# Substitutions in a minibinder against a DUF2442 domain-containing protein

The target, a DUF2442 domain-containing protein: MSTTLDTTQPTLQDCEVACLRVTEDFRLSLRFRDGLVAELDFRDDLAEDHGPMSEPLRDPAYFAQVAIEDGVLVWPHGYDIDPVTLHTWARQGYIA

The starting minibinder: GPPPPHAHVMMGGLFVRFVFSPEEDALLVYIIRDRPLEELGLSEEDVREAVEEVRREFEPEIRRSPYDGEIWAEIRERMKEALERRRAAA

All structures and binding effects here are computed rather than measured, and they may be mistaken.

## Proline 5 to lysine and arginine 35 to glutamine

If proline 5 to lysine and arginine 35 to glutamine are tested together, the prediction is that they should come out far behind the starting design, which remains the running best. Both loop residues are peripheral: binder Pro5 grazes target Met53, and binder Arg35 grazes target Gln13. Such light contacts do not explain why the variant has no reliable placement on the target.

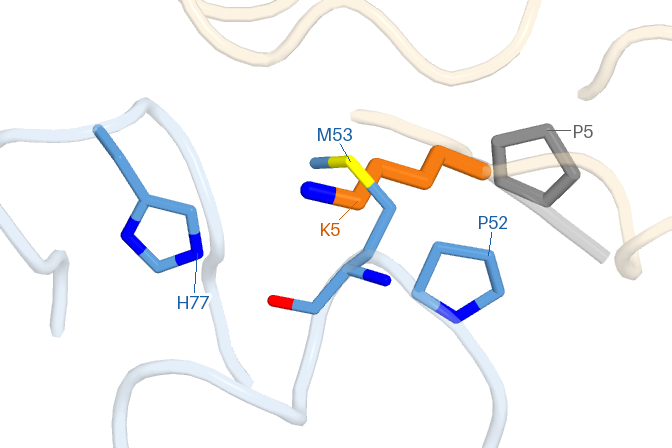
Proline 5 to lysine, overlaid on the earlier pose, with the old side chain in gray, the new one in orange and target Pro52, Met53 and His77 in blue. Here and below, any dashes link polar atoms that lie close in one sampled model; the text counts only contacts that most of the models share.

## Proline 3 to histidine and aspartate 34 to lysine

Due to proline 3 to histidine and aspartate 34 to lysine, the predicted interaction is severely undermined. Binder Pro3 rests on target His50, while binder Asp34 lies against target Leu12 and hydrogen bonds to its backbone. Lysine cannot accept a hydrogen bond as a carboxylate does, which may be why no convincing complex forms, though either substitution could be responsible. Neither is kept.

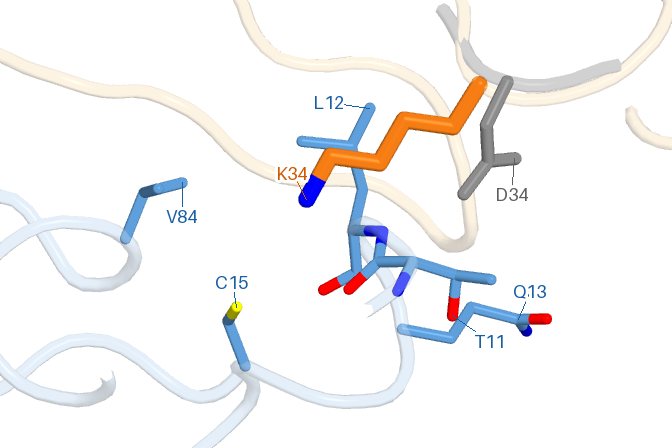
Aspartate 34 to lysine, overlaid on the earlier pose near target Thr11, Leu12 and Gln13.

## Histidine 6 to lysine

Introduce histidine 6 to lysine and what you get is a decline in predicted binding, so histidine stays. From the binder's first strand, His6 packs against target Asp80 and hydrogen bonds to both its side chain and its backbone. Lysine hardly reaches that aspartate, and binder Arg76 stops packing against it too. A positive charge seems a poor replacement for a ring that holds its hydrogen-bonding atoms in a fixed geometry.

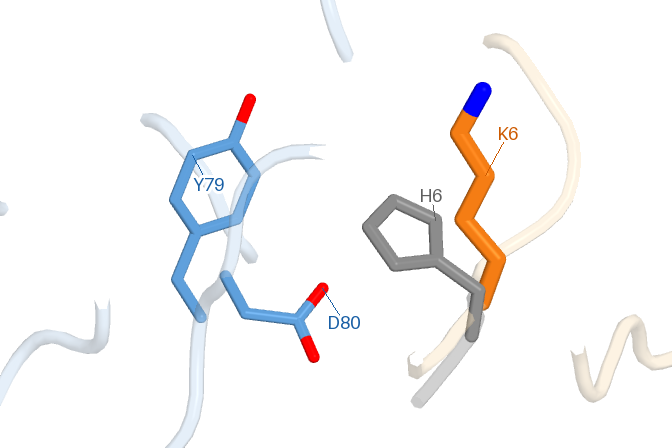
Histidine 6 to lysine beside target Tyr79 and Asp80.

## Arginine 35 to lysine and arginine 76 to lysine

Introducing arginine 35 to lysine and arginine 76 to lysine sharply lowers the binder's predicted affinity, and the pair is dropped. Binder Arg35 only brushes the target, but Arg76, on the second helix, forms salt bridges with target Glu69 and Asp80, leans on Val74 and hydrogen bonds to the Gly78 backbone. The pose becomes uncertain although charge is conserved. The likelier cause is position 76, where a single amine could not span as many partners as a guanidinium group.

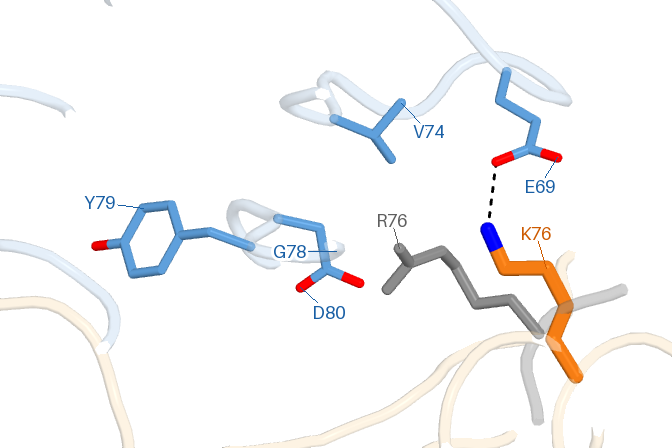
Arginine 76 to lysine among target Glu69, Val74, Gly78 and Asp80.

## Proline 2 to serine and histidine 8 to serine

Tested together, proline 2 to serine and histidine 8 to serine are expected to come out far behind the running best. Binder Pro2 lies against target His50 and Gly51. Binder His8 hydrogen bonds to target Asp80 through both backbone and side chain, and also covers target Asp82 and Pro83. Serine is probably too short to fill that site, though the two effects cannot be separated. The variant finds no dependable pose and is set aside.

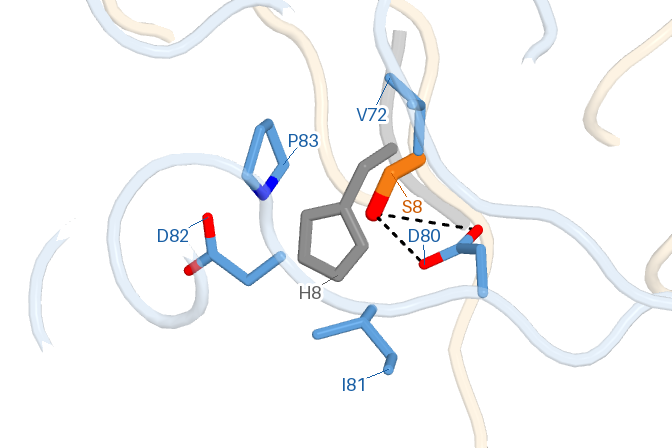
Histidine 8 to serine facing target Asp80, Asp82 and Pro83.

## Tyrosine 67 to valine

Due to tyrosine 67 to valine, the modelled interaction is greatly weakened, and tyrosine is retained. In a binder loop, Tyr67 sits against target Pro52 and Met53, and valine touches the same residues, so the contacts alone do not account for the loss. Proline and methionine both pack well on aromatic faces, and a small branched side chain may cover them less fully.

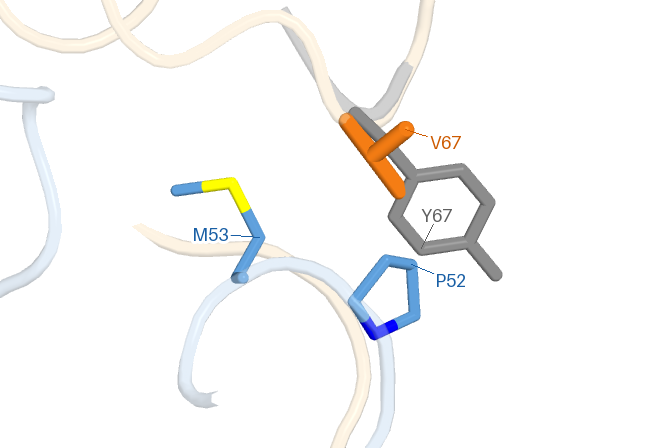
Tyrosine 67 to valine against target Pro52 and Met53.

## Histidine 6 to serine and histidine 8 to serine

Introduce histidine 6 to serine with histidine 8 to serine and you get a steep decline in computed binding. In the running best, these histidines project from the same face of the binder's strand and both hydrogen bond to target Asp80. With serines, the binder cannot be placed with confidence, presumably because short hydroxyl side chains reproduce neither the reach nor the packing of the rings. Both histidines stay.

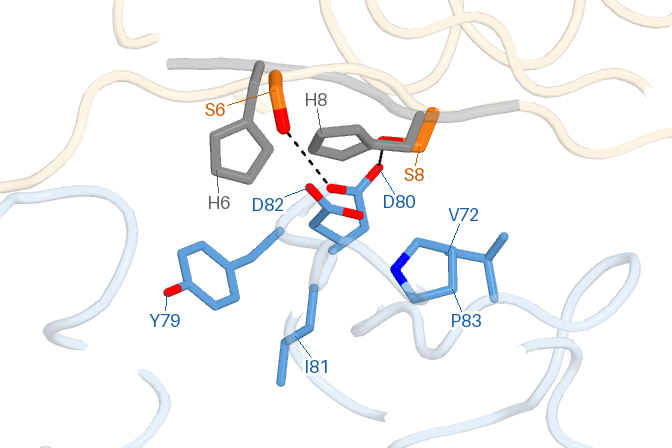
Histidine 6 to serine and histidine 8 to serine along target Tyr79 through Pro83.

## Isoleucine 32 to glutamate

Introducing isoleucine 32 to glutamate into the binder raises its predicted affinity, and this becomes the running best. Position 32, on the third strand, only skims target Leu12 with either side chain. The new contact appears nearby, where binder Asp34 gains a hydrogen bond to the backbone of target Gln13. The benefit may therefore be indirect, with the neighbouring loop settling more closely onto the target.

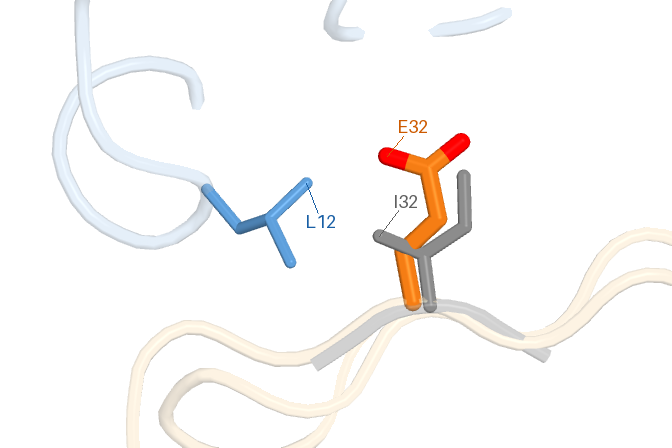
Isoleucine 32 to glutamate near target Leu12.

## Arginine 76 to histidine and lysine 80 to arginine

If arginine 76 to histidine and lysine 80 to arginine are tested, they are predicted to fall far behind the running best. There, binder Arg76 pairs with target Asp80 and bonds to the Gly78 backbone, while binder Lys80 bridges target Glu69 and Asp70. The variant has no trustworthy pose and is discarded. Arginine preserves the charge at binder position 80, so suspicion falls mainly on the shorter, largely neutral histidine.

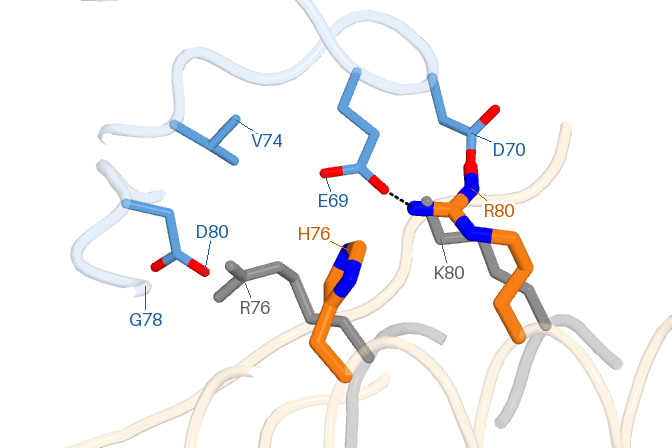
Arginine 76 to histidine and lysine 80 to arginine opposite target Glu69, Asp70, Gly78 and Asp80.

## Aspartate 34 to histidine

Due to aspartate 34 to histidine, the computed interaction is badly undermined, and aspartate stays. Binder Asp34 now nestles against target Thr11 and Leu12 and hydrogen bonds to the backbones of Leu12 and Gln13. This substitution alone leaves the binding mode unresolved. That suggests this stretch of target backbone needs a compact hydrogen-bond acceptor, which a bulkier ring imitates poorly.

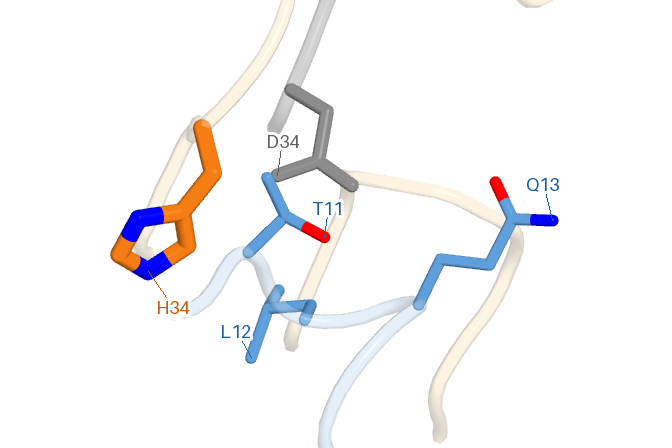
Aspartate 34 to histidine beside target Thr11, Leu12 and Gln13.

## Phenylalanine 15 to arginine

Introduce phenylalanine 15 to arginine and what you get is no real shift in predicted binding. On the binder's second strand, Phe15 contacts target Leu12, Asp82, Pro83 and Val84. Arginine gives up Pro83 but adds a salt bridge to Asp82, and the backbone of binder Gly12 gains hydrogen bonds to target Gln13 and Glu16. Meanwhile, binder His8 leaves target Pro83 and binder Asp34 loses its bond to target Gln13. Gains and losses appear to cancel, and the running best keeps phenylalanine.

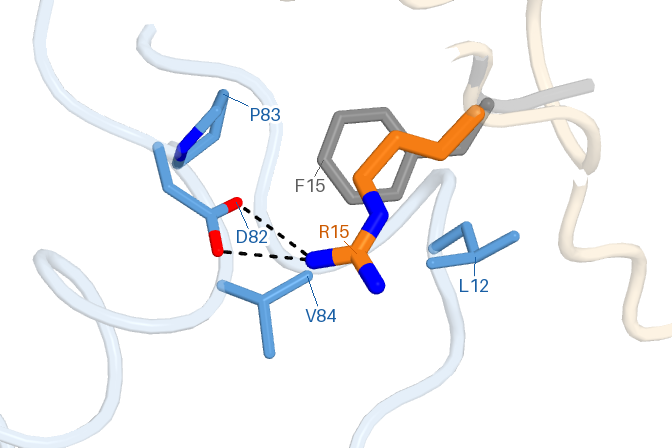
Phenylalanine 15 to arginine among target Leu12, Asp82, Pro83 and Val84.

## Proline 3 to serine

Introducing proline 3 to serine raises the binder's expected affinity, and serine joins Glu32 in the running best. Binder Pro3 rests on target His50, whereas serine scarcely meets it, so the contacts offer no explanation for the gain. Removing a proline may let the binder's amino terminus lie more comfortably, but that is conjecture.

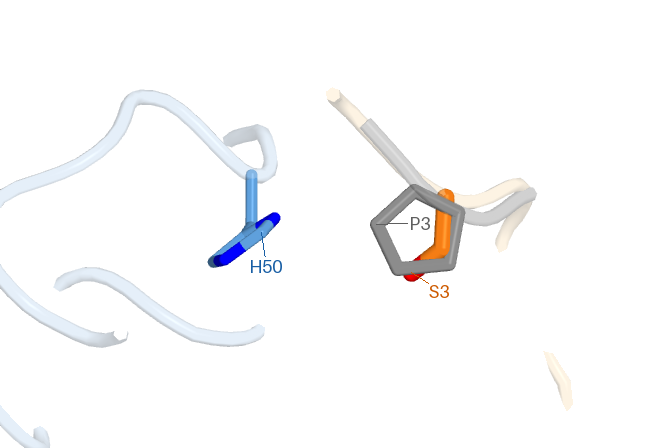
Proline 3 to serine next to target His50.

## Alanine 7 to valine

If alanine 7 to valine is tested, its modelled binding should come out far behind the running best. Either residue makes only glancing contact with target Asp80. With valine, however, binder Met10 lifts off target Leu12, and binder Phe15 loses target Asp82 and Val84. Extra bulk between the binder's His6 and His8 plausibly shifts the strands that present these side chains. Alanine stays.

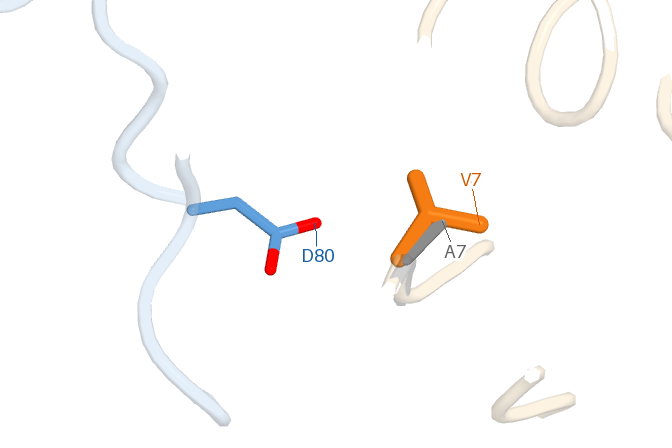
Alanine 7 to valine near target Asp80.

## Histidine 6 to tyrosine and alanine 7 to asparagine

With histidine 6 to tyrosine and alanine 7 to asparagine, the predicted interaction is heavily undermined. This step replaces the ring that hydrogen bonds to target Asp80 and enlarges its small neighbour, which hardly touches the target. Either change could disturb the binder's first strand, and no reliable pose emerges to distinguish them. Neither is carried forward.

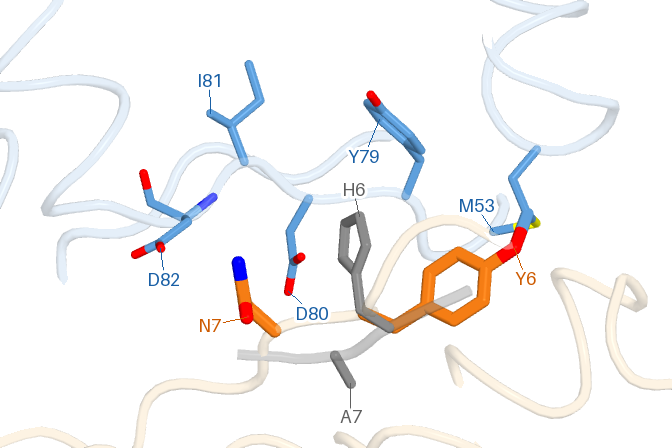
Histidine 6 to tyrosine and alanine 7 to asparagine near target Met53, Tyr79 and Asp80.

## Histidine 6 to arginine and aspartate 34 to arginine

Introduce histidine 6 to arginine and aspartate 34 to arginine and you get a large drop in predicted binding, so both are rejected. The original residues hydrogen bond to separate parts of the target, His6 to Asp80 and Asp34 to the Leu12 and Gln13 backbones. The variant has no well-defined position. Although the target site is rich in acidic residues, added positive charge apparently cannot replace these short, directional bonds.

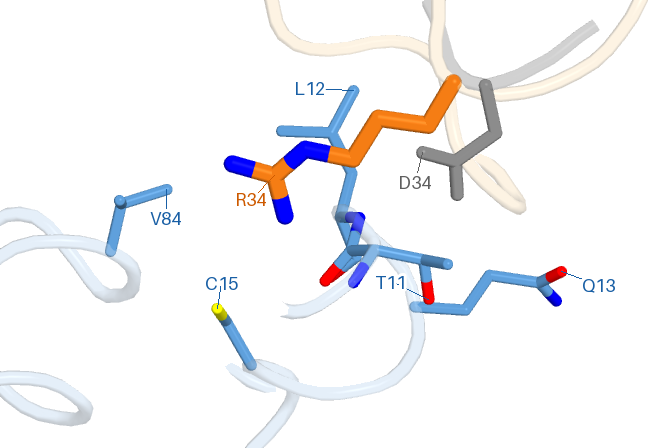
Aspartate 34 to arginine, overlaid on the earlier pose near target Thr11, Leu12 and Gln13.

## Histidine 8 to arginine

Introducing histidine 8 to arginine greatly lowers the binder's computed affinity, and histidine remains. Binder His8 fits against target Asp80, Asp82 and Pro83 while hydrogen bonding to Asp80. Arginine could in principle pair with either aspartate, yet the complex can no longer be modelled with confidence. Size and hydrogen-bond geometry seem to matter more here than charge.

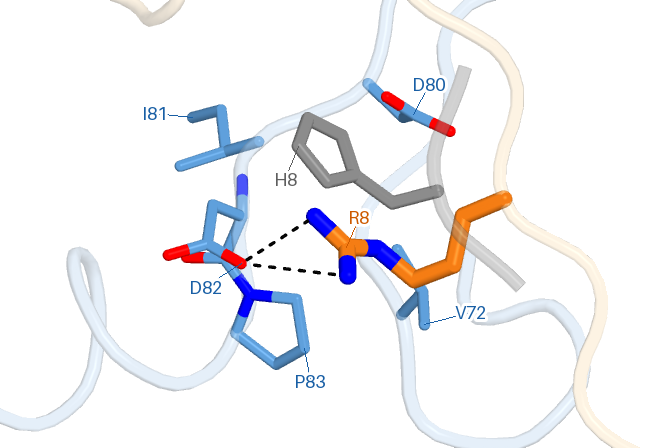
Histidine 8 to arginine facing target Val72, Asp80, Asp82 and Pro83.

## Glycine 69 to leucine

If glycine 69 to leucine is tested, it is expected to land far behind the running best. Gly69, in the binder's second helix, lies just within reach of target Met53, His77 and Gly78. Leucine yields no credible pose, probably because the helix approaches the target too closely to admit a large side chain. Glycine is kept.

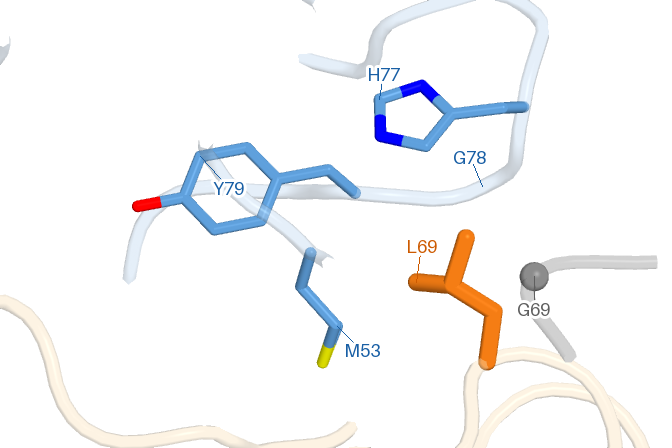
Glycine 69 to leucine beside target Met53, His77, Gly78 and Tyr79.

## Phenylalanine 15 to tyrosine and glutamate 84 to arginine

Due to phenylalanine 15 to tyrosine and glutamate 84 to arginine, the predicted interaction is reinforced, and both enter the running best. Binder Tyr15 loses target Pro83 but keeps Leu12, Asp82 and Val84, and adds a hydrogen bond to Asp82. On the binder's second helix, Glu84 has no lasting contact, whereas Arg84 forms a salt bridge with target Asp70. Binder Glu32 also settles against target Leu12. Each substitution gives a target carboxylate a partner, but neither can be credited alone.

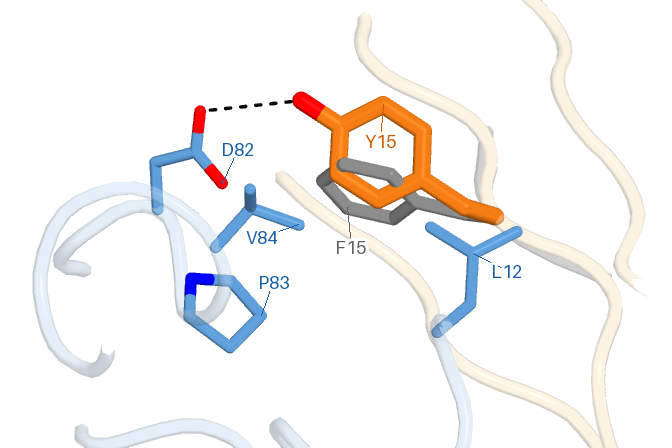
Phenylalanine 15 to tyrosine among target Leu12, Asp82, Pro83 and Val84.

## Alanine 7 to valine, with Tyr15 and Arg84 present

Introduce alanine 7 to valine into this newer binder and what you get is a large decline in predicted binding. Like alanine, valine only brushes target Asp80, and the losses again lie elsewhere: binder His6, Met10 and Glu32 stop packing against target Asp80, Glu16 and Leu12, respectively. A similar result in two backgrounds supports the idea that a small residue here lets the sheet seat properly. Alanine stays.

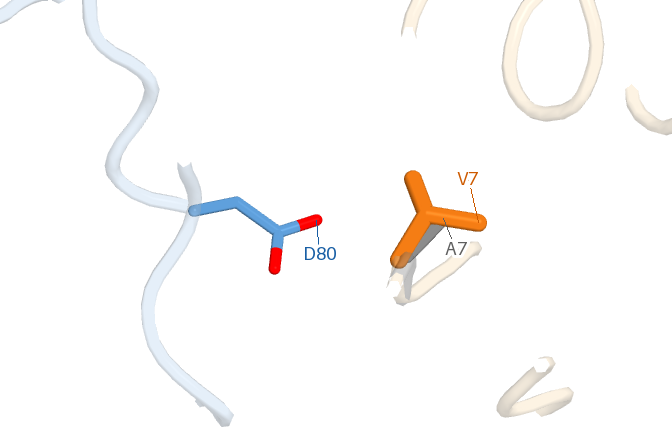
Alanine 7 to valine beside target Asp80.

## The final design and what the target wants

The best design overall carries proline 3 to serine, phenylalanine 15 to tyrosine, isoleucine 32 to glutamate and glutamate 84 to arginine. It is predicted to bind far better than the starting design, with a confidently modelled interface.

Its sequence: GPSPPHAHVMMGGLYVRFVFSPEEDALLVYIERDRPLEELGLSEEDVREAVEEVRREFEPEIRRSPYDGEIWAEIRERMKEALRRRRAAA

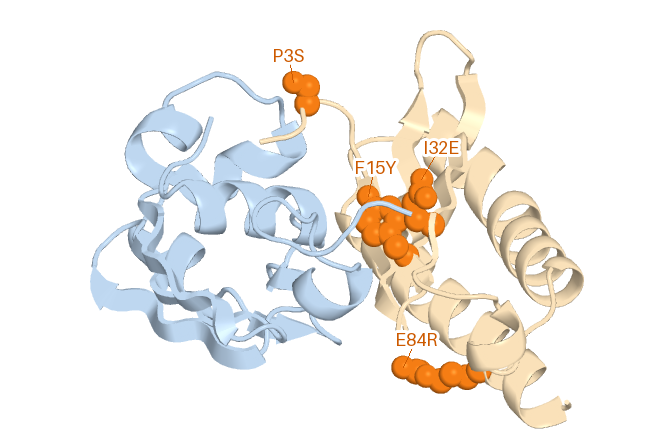
The final complex, with the target in pale blue, the binder in pale orange and the side chains that differ from the start as orange spheres.

The predictions favor a binder that surrounds target Asp80 with histidines at positions 6 and 8 and an arginine at 76, which also reaches target Glu69 and Gly78. A second anchor is binder Asp34, a compact acceptor for the backbone of target Leu12 and Gln13. Binder Tyr67 supplies a broad aromatic face for target Pro52 and Met53. Binder Met10, never varied, covers target Leu12, Val72 and Pro83.

The room for predicted improvement lies around those anchors. Binder position 15 accepts large side chains that keep the packing on target Leu12 and Val84, with or without a polar partner for Asp82. Tyrosine there is favored in combination with Arg84, which joins binder Lys80 at the acidic patch of target Glu69 and Asp70. Binder Ser3 and Glu32 each help, perhaps indirectly.

The predictions argue against adding bulk at binder Ala7 or Gly69, shrinking Tyr67, or trading the fitted hydrogen bonds of His6, His8 and Asp34 for long basic side chains. On this acidic surface, they favor added positive charge only where it leaves those anchors in place.